# Mutating a nanobody against a Bacteroidota thioesterase

The target is a thioesterase from unclassified Bacteroidota, possibly one domain of it.

Target sequence: MFNPSSLVRRAARGDDRGDNDDASLNDDASLTKVCAESTPWPENASWYEDSWCELSRLKQVILDNMPITEHLQFSLFRDAAERLVATAPLEPNANHRQTAFGGSLSMLATIAGWAMTRLVLRERDYADASVVIQKSSIDYCGPVCGDLVMQCAWPSEEKRASFFDTLDRWGKARLPLRCTTAVADGQETVVFDGSYVALLR

Starting nanobody, numbered sequentially: QVQLVESGGGLVQAGGSLRLSCAASGSTFSKYYMGWYRQAPGKQRDFLAVILTDGVKIYADSVKGRFTISRDNAKNTAYLQMNSLKVEDTAVYYCAAQRDLSKRPDYWGQGTQVTVSS

Predicted starting complex, target first:
Amino acid sequence: MFNPSSLVRRAARGDDRGDNDDASLNDDASLTKVCAESTPWPENASWYEDSWCELSRLKQVILDNMPITEHLQFSLFRDAAERLVATAPLEPNANHRQTAFGGSLSMLATIAGWAMTRLVLRERDYADASVVIQKSSIDYCGPVCGDLVMQCAWPSEEKRASFFDTLDRWGKARLPLRCTTAVADGQETVVFDGSYVALLR
Amino acid sequence: QVQLVESGGGLVQAGGSLRLSCAASGSTFSKYYMGWYRQAPGKQRDFLAVILTDGVKIYADSVKGRFTISRDNAKNTAYLQMNSLKVEDTAVYYCAAQRDLSKRPDYWGQGTQVTVSS
Repeated sequence: MFNPSSLVRRAARGDDRGDNDDASLNDDASLTKVCAESTPWPENASWYEDSWCELSRLKQVILDNMPITEHLQFSLFRDAAERLVATAPLEPNANHRQTAFGGSLSMLATIAGWAMTRLVLRERDYADASVVIQKSSIDYCGPVCGDLVMQCAWPSEEKRASFFDTLDRWGKARLPLRCTTAVADGQETVVFDGSYVALLR
Repeated sequence: QVQLVESGGGLVQAGGSLRLSCAASGSTFSKYYMGWYRQAPGKQRDFLAVILTDGVKIYADSVKGRFTISRDNAKNTAYLQMNSLKVEDTAVYYCAAQRDLSKRPDYWGQGTQVTVSS
């Protein structure tokens, strides 16, 4: 299932533009060191370390820029080039019926789409672009009775090519993404559609 | 602290079945997501399945429909039922426990060998 080449996407080495983006250089150096000093991995486990480092870094960016997301207690997982999965435990996100709170589901789906957009942007050295959600809708088709689990499929090559063509040409582009619940029986109980906008500086 | 011990591996004919168990020592088992991974010689470690604290299951596409993950919090044990085994399923199978799916697992078992013969 996991495709090592799809999971192992190393961050582009930083700019040498003197006074540009201390945060970018600081983040890269700090996160790289922490990941390298983590628990030892078995031989041929480089995709595990690269994937976990990438997602830990992305999670920290989300927490730093959108502090309310800490209250979800969310996690990110990437299964090769197939999908990004965002999870959160039920307990802090439960409603009075012991099912998942719709607001938590919406926030988690928003995060999943945002994170997917950031991963896509890294393909072409646009890691510094700003990303905001412009429009979204969510359908609650059934209750979520356990942990909150949202998945976002990797956008097709055609969709990514169109996105980058527009971004290259106009410095602004939209990426429509769909996030759905991942449940054991395959039935989708929540469907989220979001339009994410990337803006070059 | 959590220690994980896998069992149930062995030699099996193609098309056969095996059930792996992962026994955890520690009072915090119910707070961990439990996962199964495998690694064939010379290859990278592959994700197979994870079961969340409330029983929600996520599978790799390569094993969906053939493998079933489960957990018994009362016994501090996670399971992997493997059906319709193929020669390419030959690997060392590892149990893992983690609290944050965006980070590497907090604990790994030592692994159990599964060998599928034609």

All structures and binding outcomes here are computed, and none has been checked by experiment.

## Round 1: S to M at position 102

The binder's S102, in CDR3, lies against target L55 and L76 and forms backbone hydrogen bonds with S56 and L76. Predicted affinity falls with methionine. The mutant has no reliable pose, perhaps because a long side chain cannot fit where the backbones meet so closely.

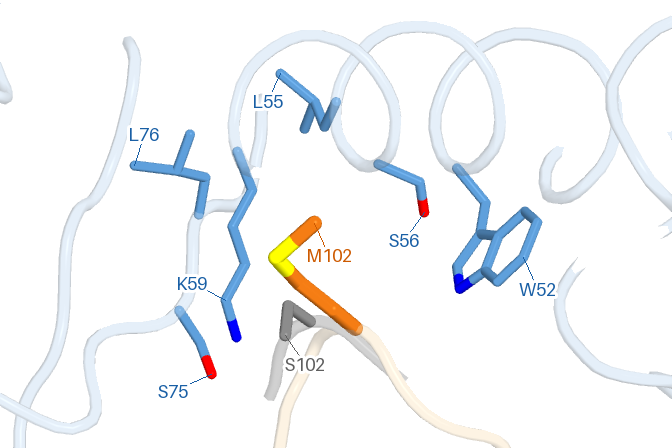
S to M at position 102 near target L55, S56 and L76, with the old side chain gray, the new one orange and target residues blue. Here and below, any dashes link polar atoms that lie close in one sampled model; only those that persist from model to model count as bonds in the text.

## Round 2: D to A at position 54

In CDR2, D54 hydrogen-bonds to the backbone of target D147, which places two negative charges close together. Predicted affinity rises sharply, and alanine is carried forward. In a shifted pose, A54 rests against target G146 and D147, and the backbones of binder residues 54 to 56 bond to D147. Relief of charge repulsion probably lets the loop settle there.

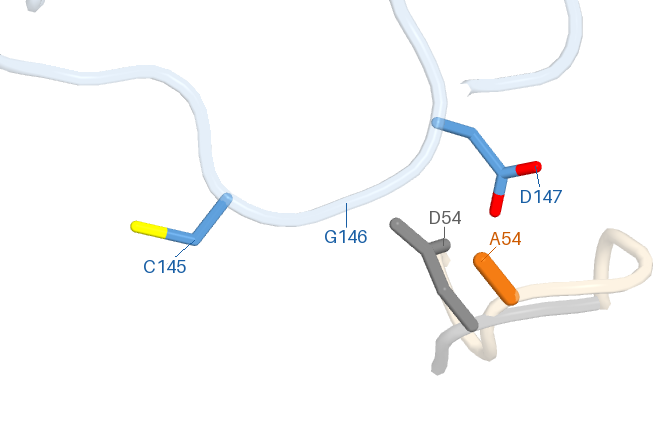
D to A at position 54, beside target C145, G146 and D147.

## Round 3: D to H at position 100, P to Y at position 105

Within CDR3, D100 makes a salt bridge to target K59 and a hydrogen bond to S75, while P105 sits against target W52. The calculation disfavors the pair. The nanobody docks differently, with H100 reaching target Q73 and P89 and Y105 finding no stable partner. Losing either the salt bridge or the proline contact could be responsible.

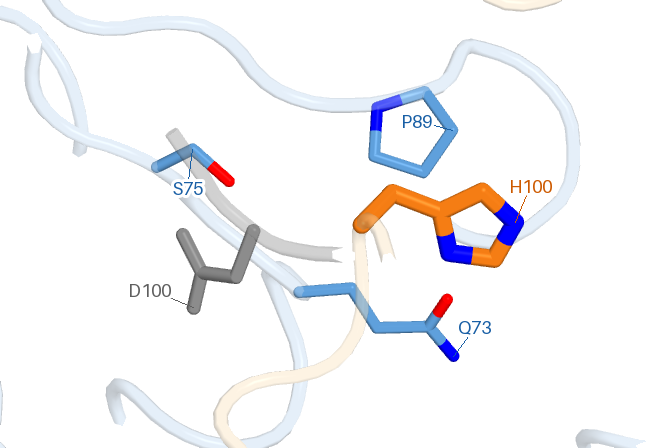
D to H at position 100 near target Q73, S75 and P89, with the old binder overlaid on the new pose.

## Round 4: L to D at position 52, S to L at position 102

The binder's L52, in CDR2, touches target T87 and D147, and S102 bonds to the backbones of target S56 and L76. Predicted affinity drops steeply, and no dependable pose emerges. Aspartate may restore repulsion with D147, and leucine may crowd the site as methionine seemed to, but the effects cannot be separated.

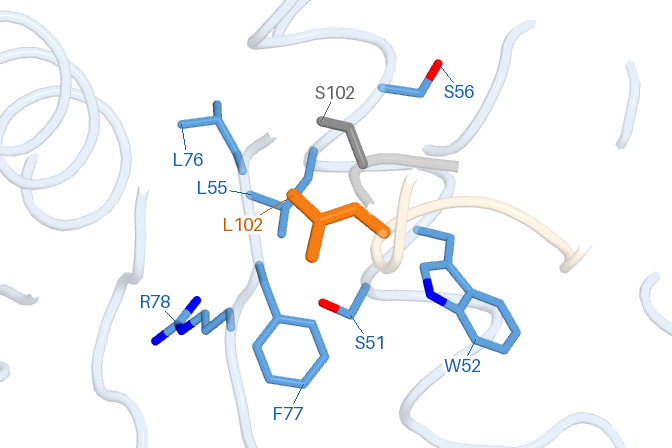
S to L at position 102 near target L55, S56 and L76, with the variant overlaid on the earlier pose.

## Round 5: I to Y at position 58, K to R at position 103

I58 in CDR2 only grazes target V85, T87 and V149, and K103 in CDR3 brushes target W52 and S56. The calculation favors the pair, and both join the best design so far. The pose shifts: Y58 spreads over target F77, D79 and V85 and hydrogen-bonds to Q151, while the R103 backbone bonds to W52. A ring with a polar tip plausibly suits this partly hydrophobic strand surface, though neither mutation is tested alone.

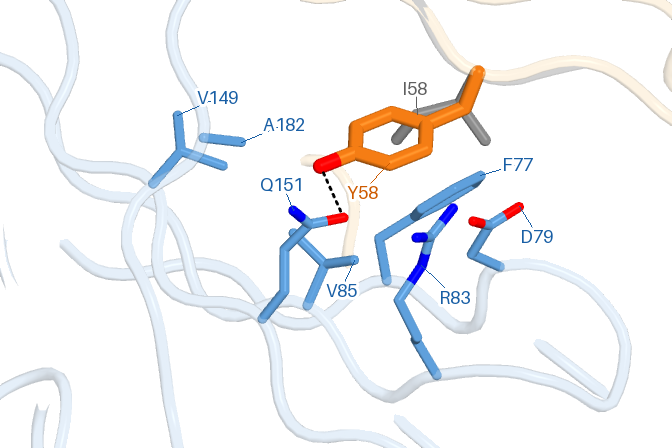
I to Y at position 58 near target F77, D79, V85 and Q151, with the old binder overlaid on the new pose.

## Round 6: S to G at position 102, R to Y at position 104

S102 bonds to the backbone of target L76. R104 lies along target W41 and W52 and forms a salt bridge with E49. Together these mutations are strongly disfavored by the calculation. The pose moves, leaving G102 in faint contact and Y104 against target P42. Tyrosine cannot replace arginine's charge, and glycine may loosen the loop, so either could contribute.

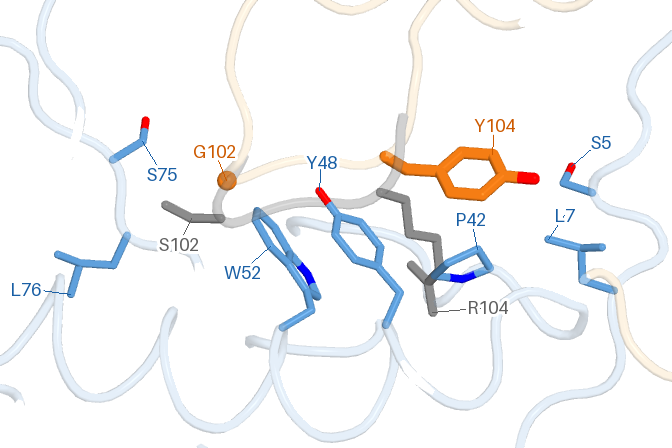
R to Y at position 104 and S to G at position 102, with target P42, Y48, W52, S75 and L76.

## Round 7: Y to N at position 58

The binder's Y58 covers target F77, D79 and V85 and bonds to Q151. With asparagine, predicted affinity falls a long way. N58 hydrogen-bonds to D79 but gives up the other contacts, which suggests that a polar bond cannot stand in for the ring's coverage.

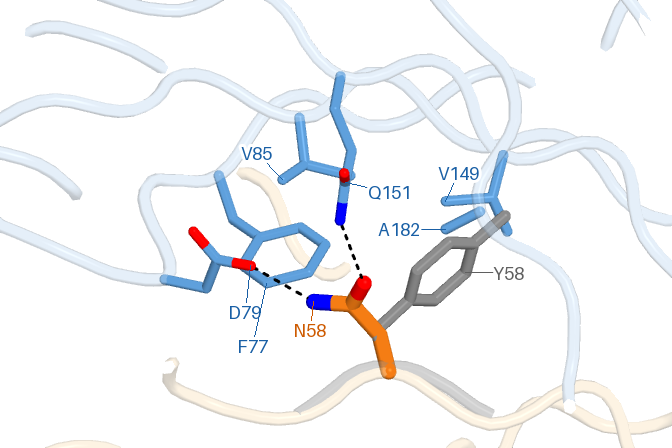
Y to N at position 58 near target F77, D79, V85 and Q151, with the old binder overlaid on the new pose.

## Round 8: L to F at position 101

L101 in CDR3 nestles against target S75 and F77, its backbone bonded to S75. The calculation heavily disfavors phenylalanine. F101 keeps that bond and the F77 contact and also reaches target T87, so the contacts do not readily explain the loss. The rigid ring may fit less comfortably than leucine.

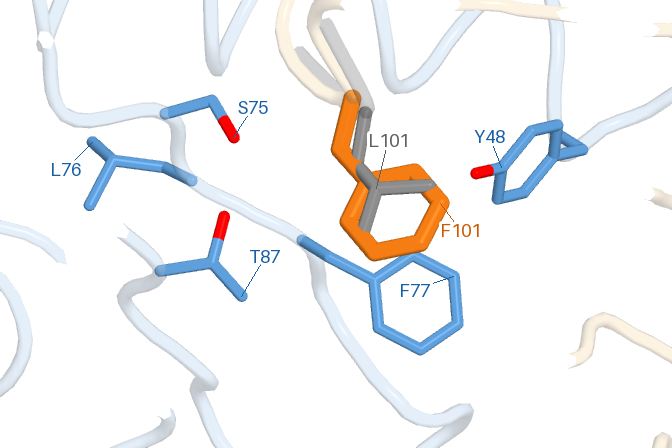
L to F at position 101, among target S75, F77 and T87.

## Round 9: Y to I at position 58, P to E at position 105

Y58 spans the target's strands from F77 to Q151, and P105 rests on target W52. Predicted affinity is much lower for this pair. In a shifted pose, I58 touches target V149, E105 bonds to target Y48, and binder Y37 leaves W52. Both sites lose their contact with an aromatic target residue, and either loss could matter.

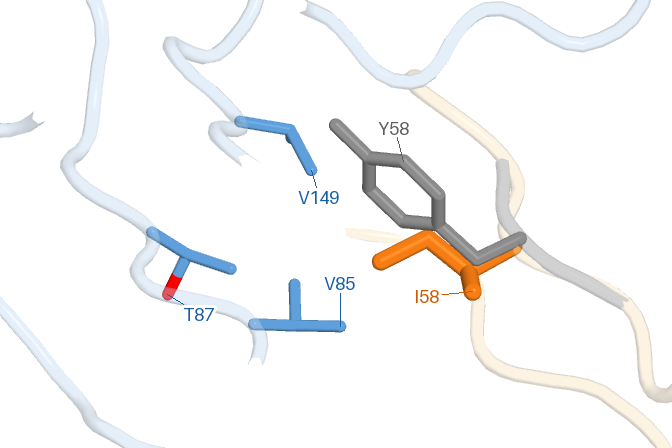
Y to I at position 58 near target V85, T87 and V149, with the old binder overlaid on the new pose.

## Round 10: P to E at position 105

Here only P105, the proline against target W52, changes. Predicted affinity again falls sharply. E105 holds no lasting contact, and framework Y37 loses W52 as well. Proline probably supplies both a nonpolar face for the tryptophan and a stiff loop shape. Glutamate alone could thus account for the previous round's decline.

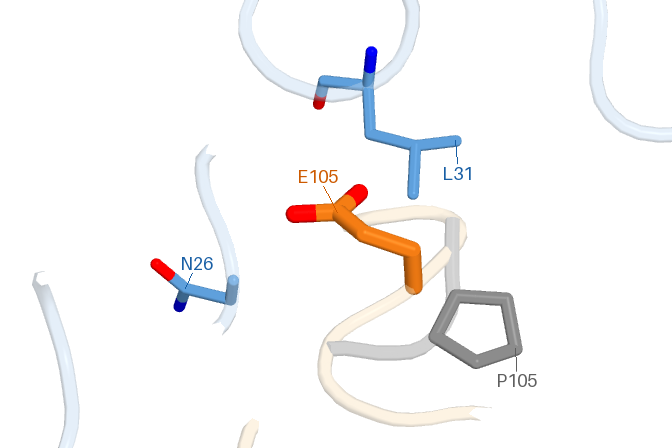
P to E at position 105 near target N26 and L31, with the old binder overlaid on the new pose.

## Round 11: L to G at position 101

This mutation strips away the leucine side chain that meets target S75 and F77. It is strongly disfavored, and the calculation finds no trustworthy pose. Glycine likely leaves a gap and a floppier loop. Taken with phenylalanine, it points to a site that needs a hydrophobic side chain of about leucine's size and shape.

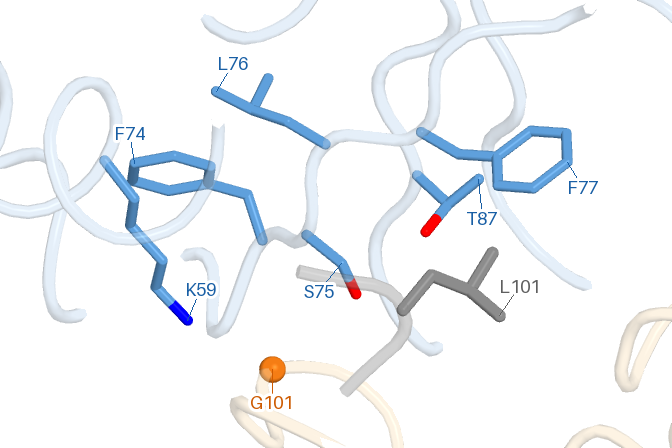
L to G at position 101 near target S75, F77 and T87, with the variant overlaid on the earlier pose.

## Round 12: Y to F at position 59

The binder's Y59, in CDR2, makes only glancing contact with target D79. Predicted affinity is essentially unchanged, and tyrosine stays. F59 is just as peripheral, so the hydroxyl appears to add little.

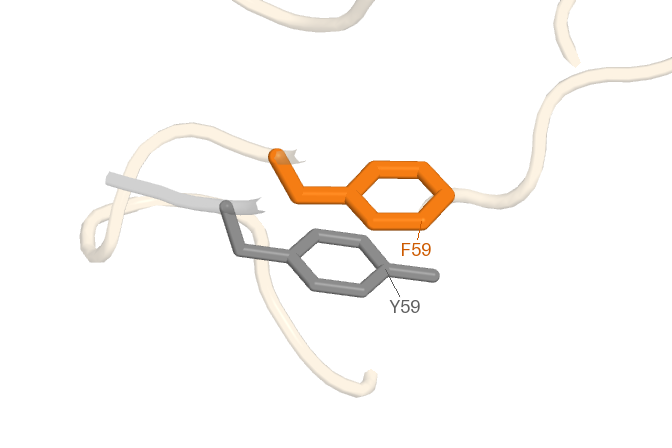
Y to F at position 59, with no target residue close enough to draw.

## Round 13: Y to F at position 33

Y33 in CDR1 lightly touches target S75, T87 and D147. Predicted affinity rises, and phenylalanine enters the best design so far. F33 settles against T87, and binder S102 gains contact with target K59, although binder T53 loses a backbone bond to D147. Removing a hydroxyl with no firm partner may let the ring sit closer.

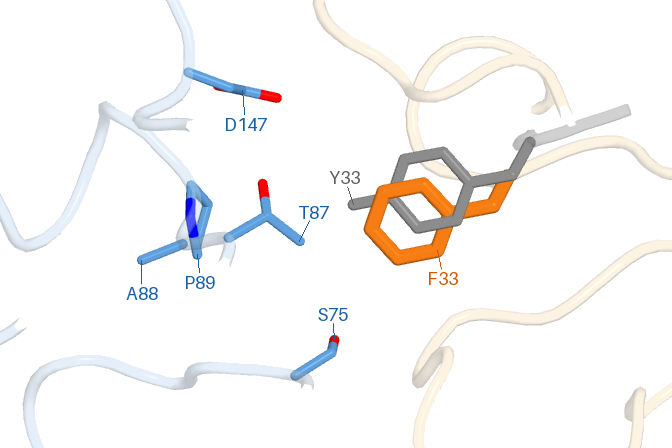
Y to F at position 33, near target S75, T87 and D147.

## Round 14: R to L at position 103

R103 hydrogen-bonds to target W52 through its backbone. The calculation rates leucine about the same, so arginine is retained. L103 merely skims target W52 and S56. The side chain here seems to matter little, hinting that Y58 supplied most of the gain in round 5.

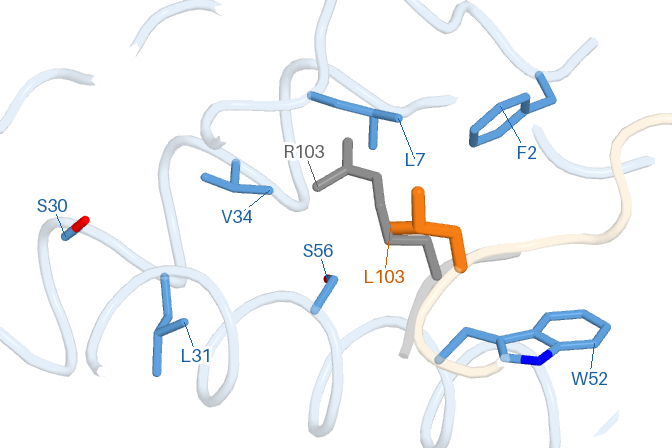
R to L at position 103, with target residues including W52 and S56.

## Round 15: G to L at position 55

The binder's G55, in CDR2, has marginal contact with target A184. Leucine brings a large fall in predicted affinity. It does lean on A184, but neighboring binder residues lose their hold: L52 on V149, T53 on D147 and V56 on V183. The turn may depend on glycine's small size or backbone freedom.

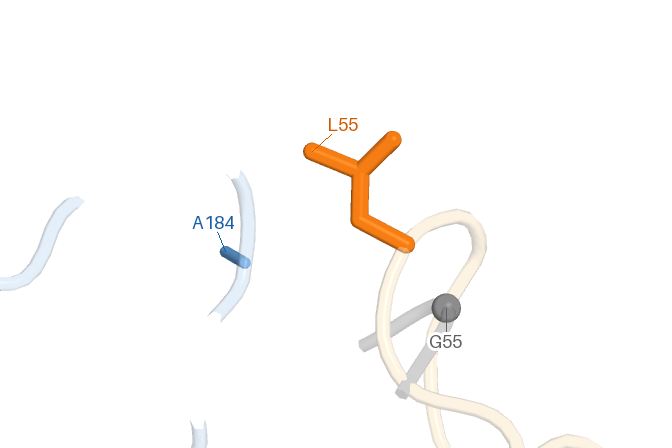
G to L at position 55, beside target A184.

## Round 16: Y to W at position 58

Y58 lies across target F77, D79 and V85, hydrogen-bonded to Q151. Tryptophan is disfavored by a wide margin in the calculation. W58 reaches target R83 and bonds to D79 instead, while binder F33, V50 and L52 lose contact with T87, F77 and V149, respectively. The larger ring may push its neighbors off the strands.

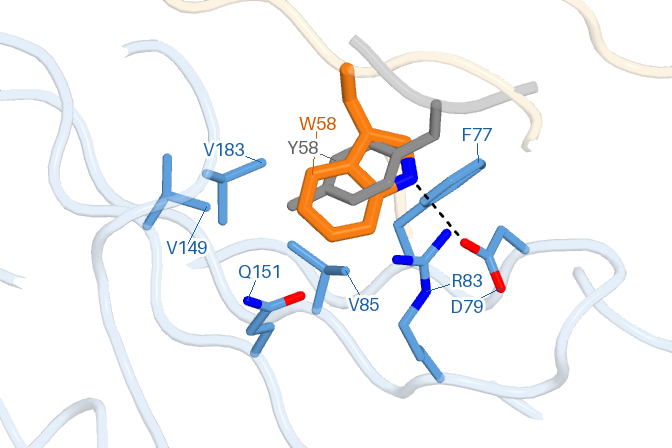
Y to W at position 58, among target F77, D79, R83, V85 and Q151.

## The final design and what the target wants

The best design comes from round 13 and carries Y to F at position 33, D to A at position 54, I to Y at position 58 and K to R at position 103. Its predicted affinity is far above that of the start, and its interface is modelled with confidence.

Final sequence: QVQLVESGGGLVQAGGSLRLSCAASGSTFSKYFMGWYRQAPGKQRDFLAVILTAGVKYYADSVKGRFTISRDNAKNTAYLQMNSLKVEDTAVYYCAAQRDLSRRPDYWGQGTQVTVSS

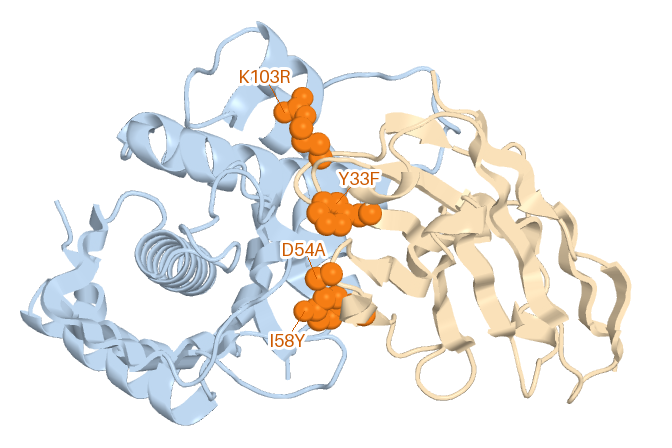
The final complex, with the target pale blue, the binder pale orange and the mutated side chains as orange spheres.

On the target's strands, the predictions favor hydrophobic side chains of closely matched size: binder F33 against T87, L101 against S75 and F77, and Y58 across F77 and V85 with its hydroxyl available to Q151. Near target D147, they favor an uncharged CDR2 with alanine at 54 and glycine at 55.

Along the target's helices, they favor a small serine at binder position 102, where the backbones meet, and proline at 105 against W52. The binder's D100 pairs with target K59, and R104 with E37 and E49. Both look worth keeping, though neither is mutated alone. Binder positions 59 and 103 tolerate the substitutions tried.

The calculation argues against negative charge beside target D147 or at binder position 105, bulk at 55 or 102, and side chains either larger or smaller than Y58 and L101. A new contact is a poor trade when it dislodges the contacts around it.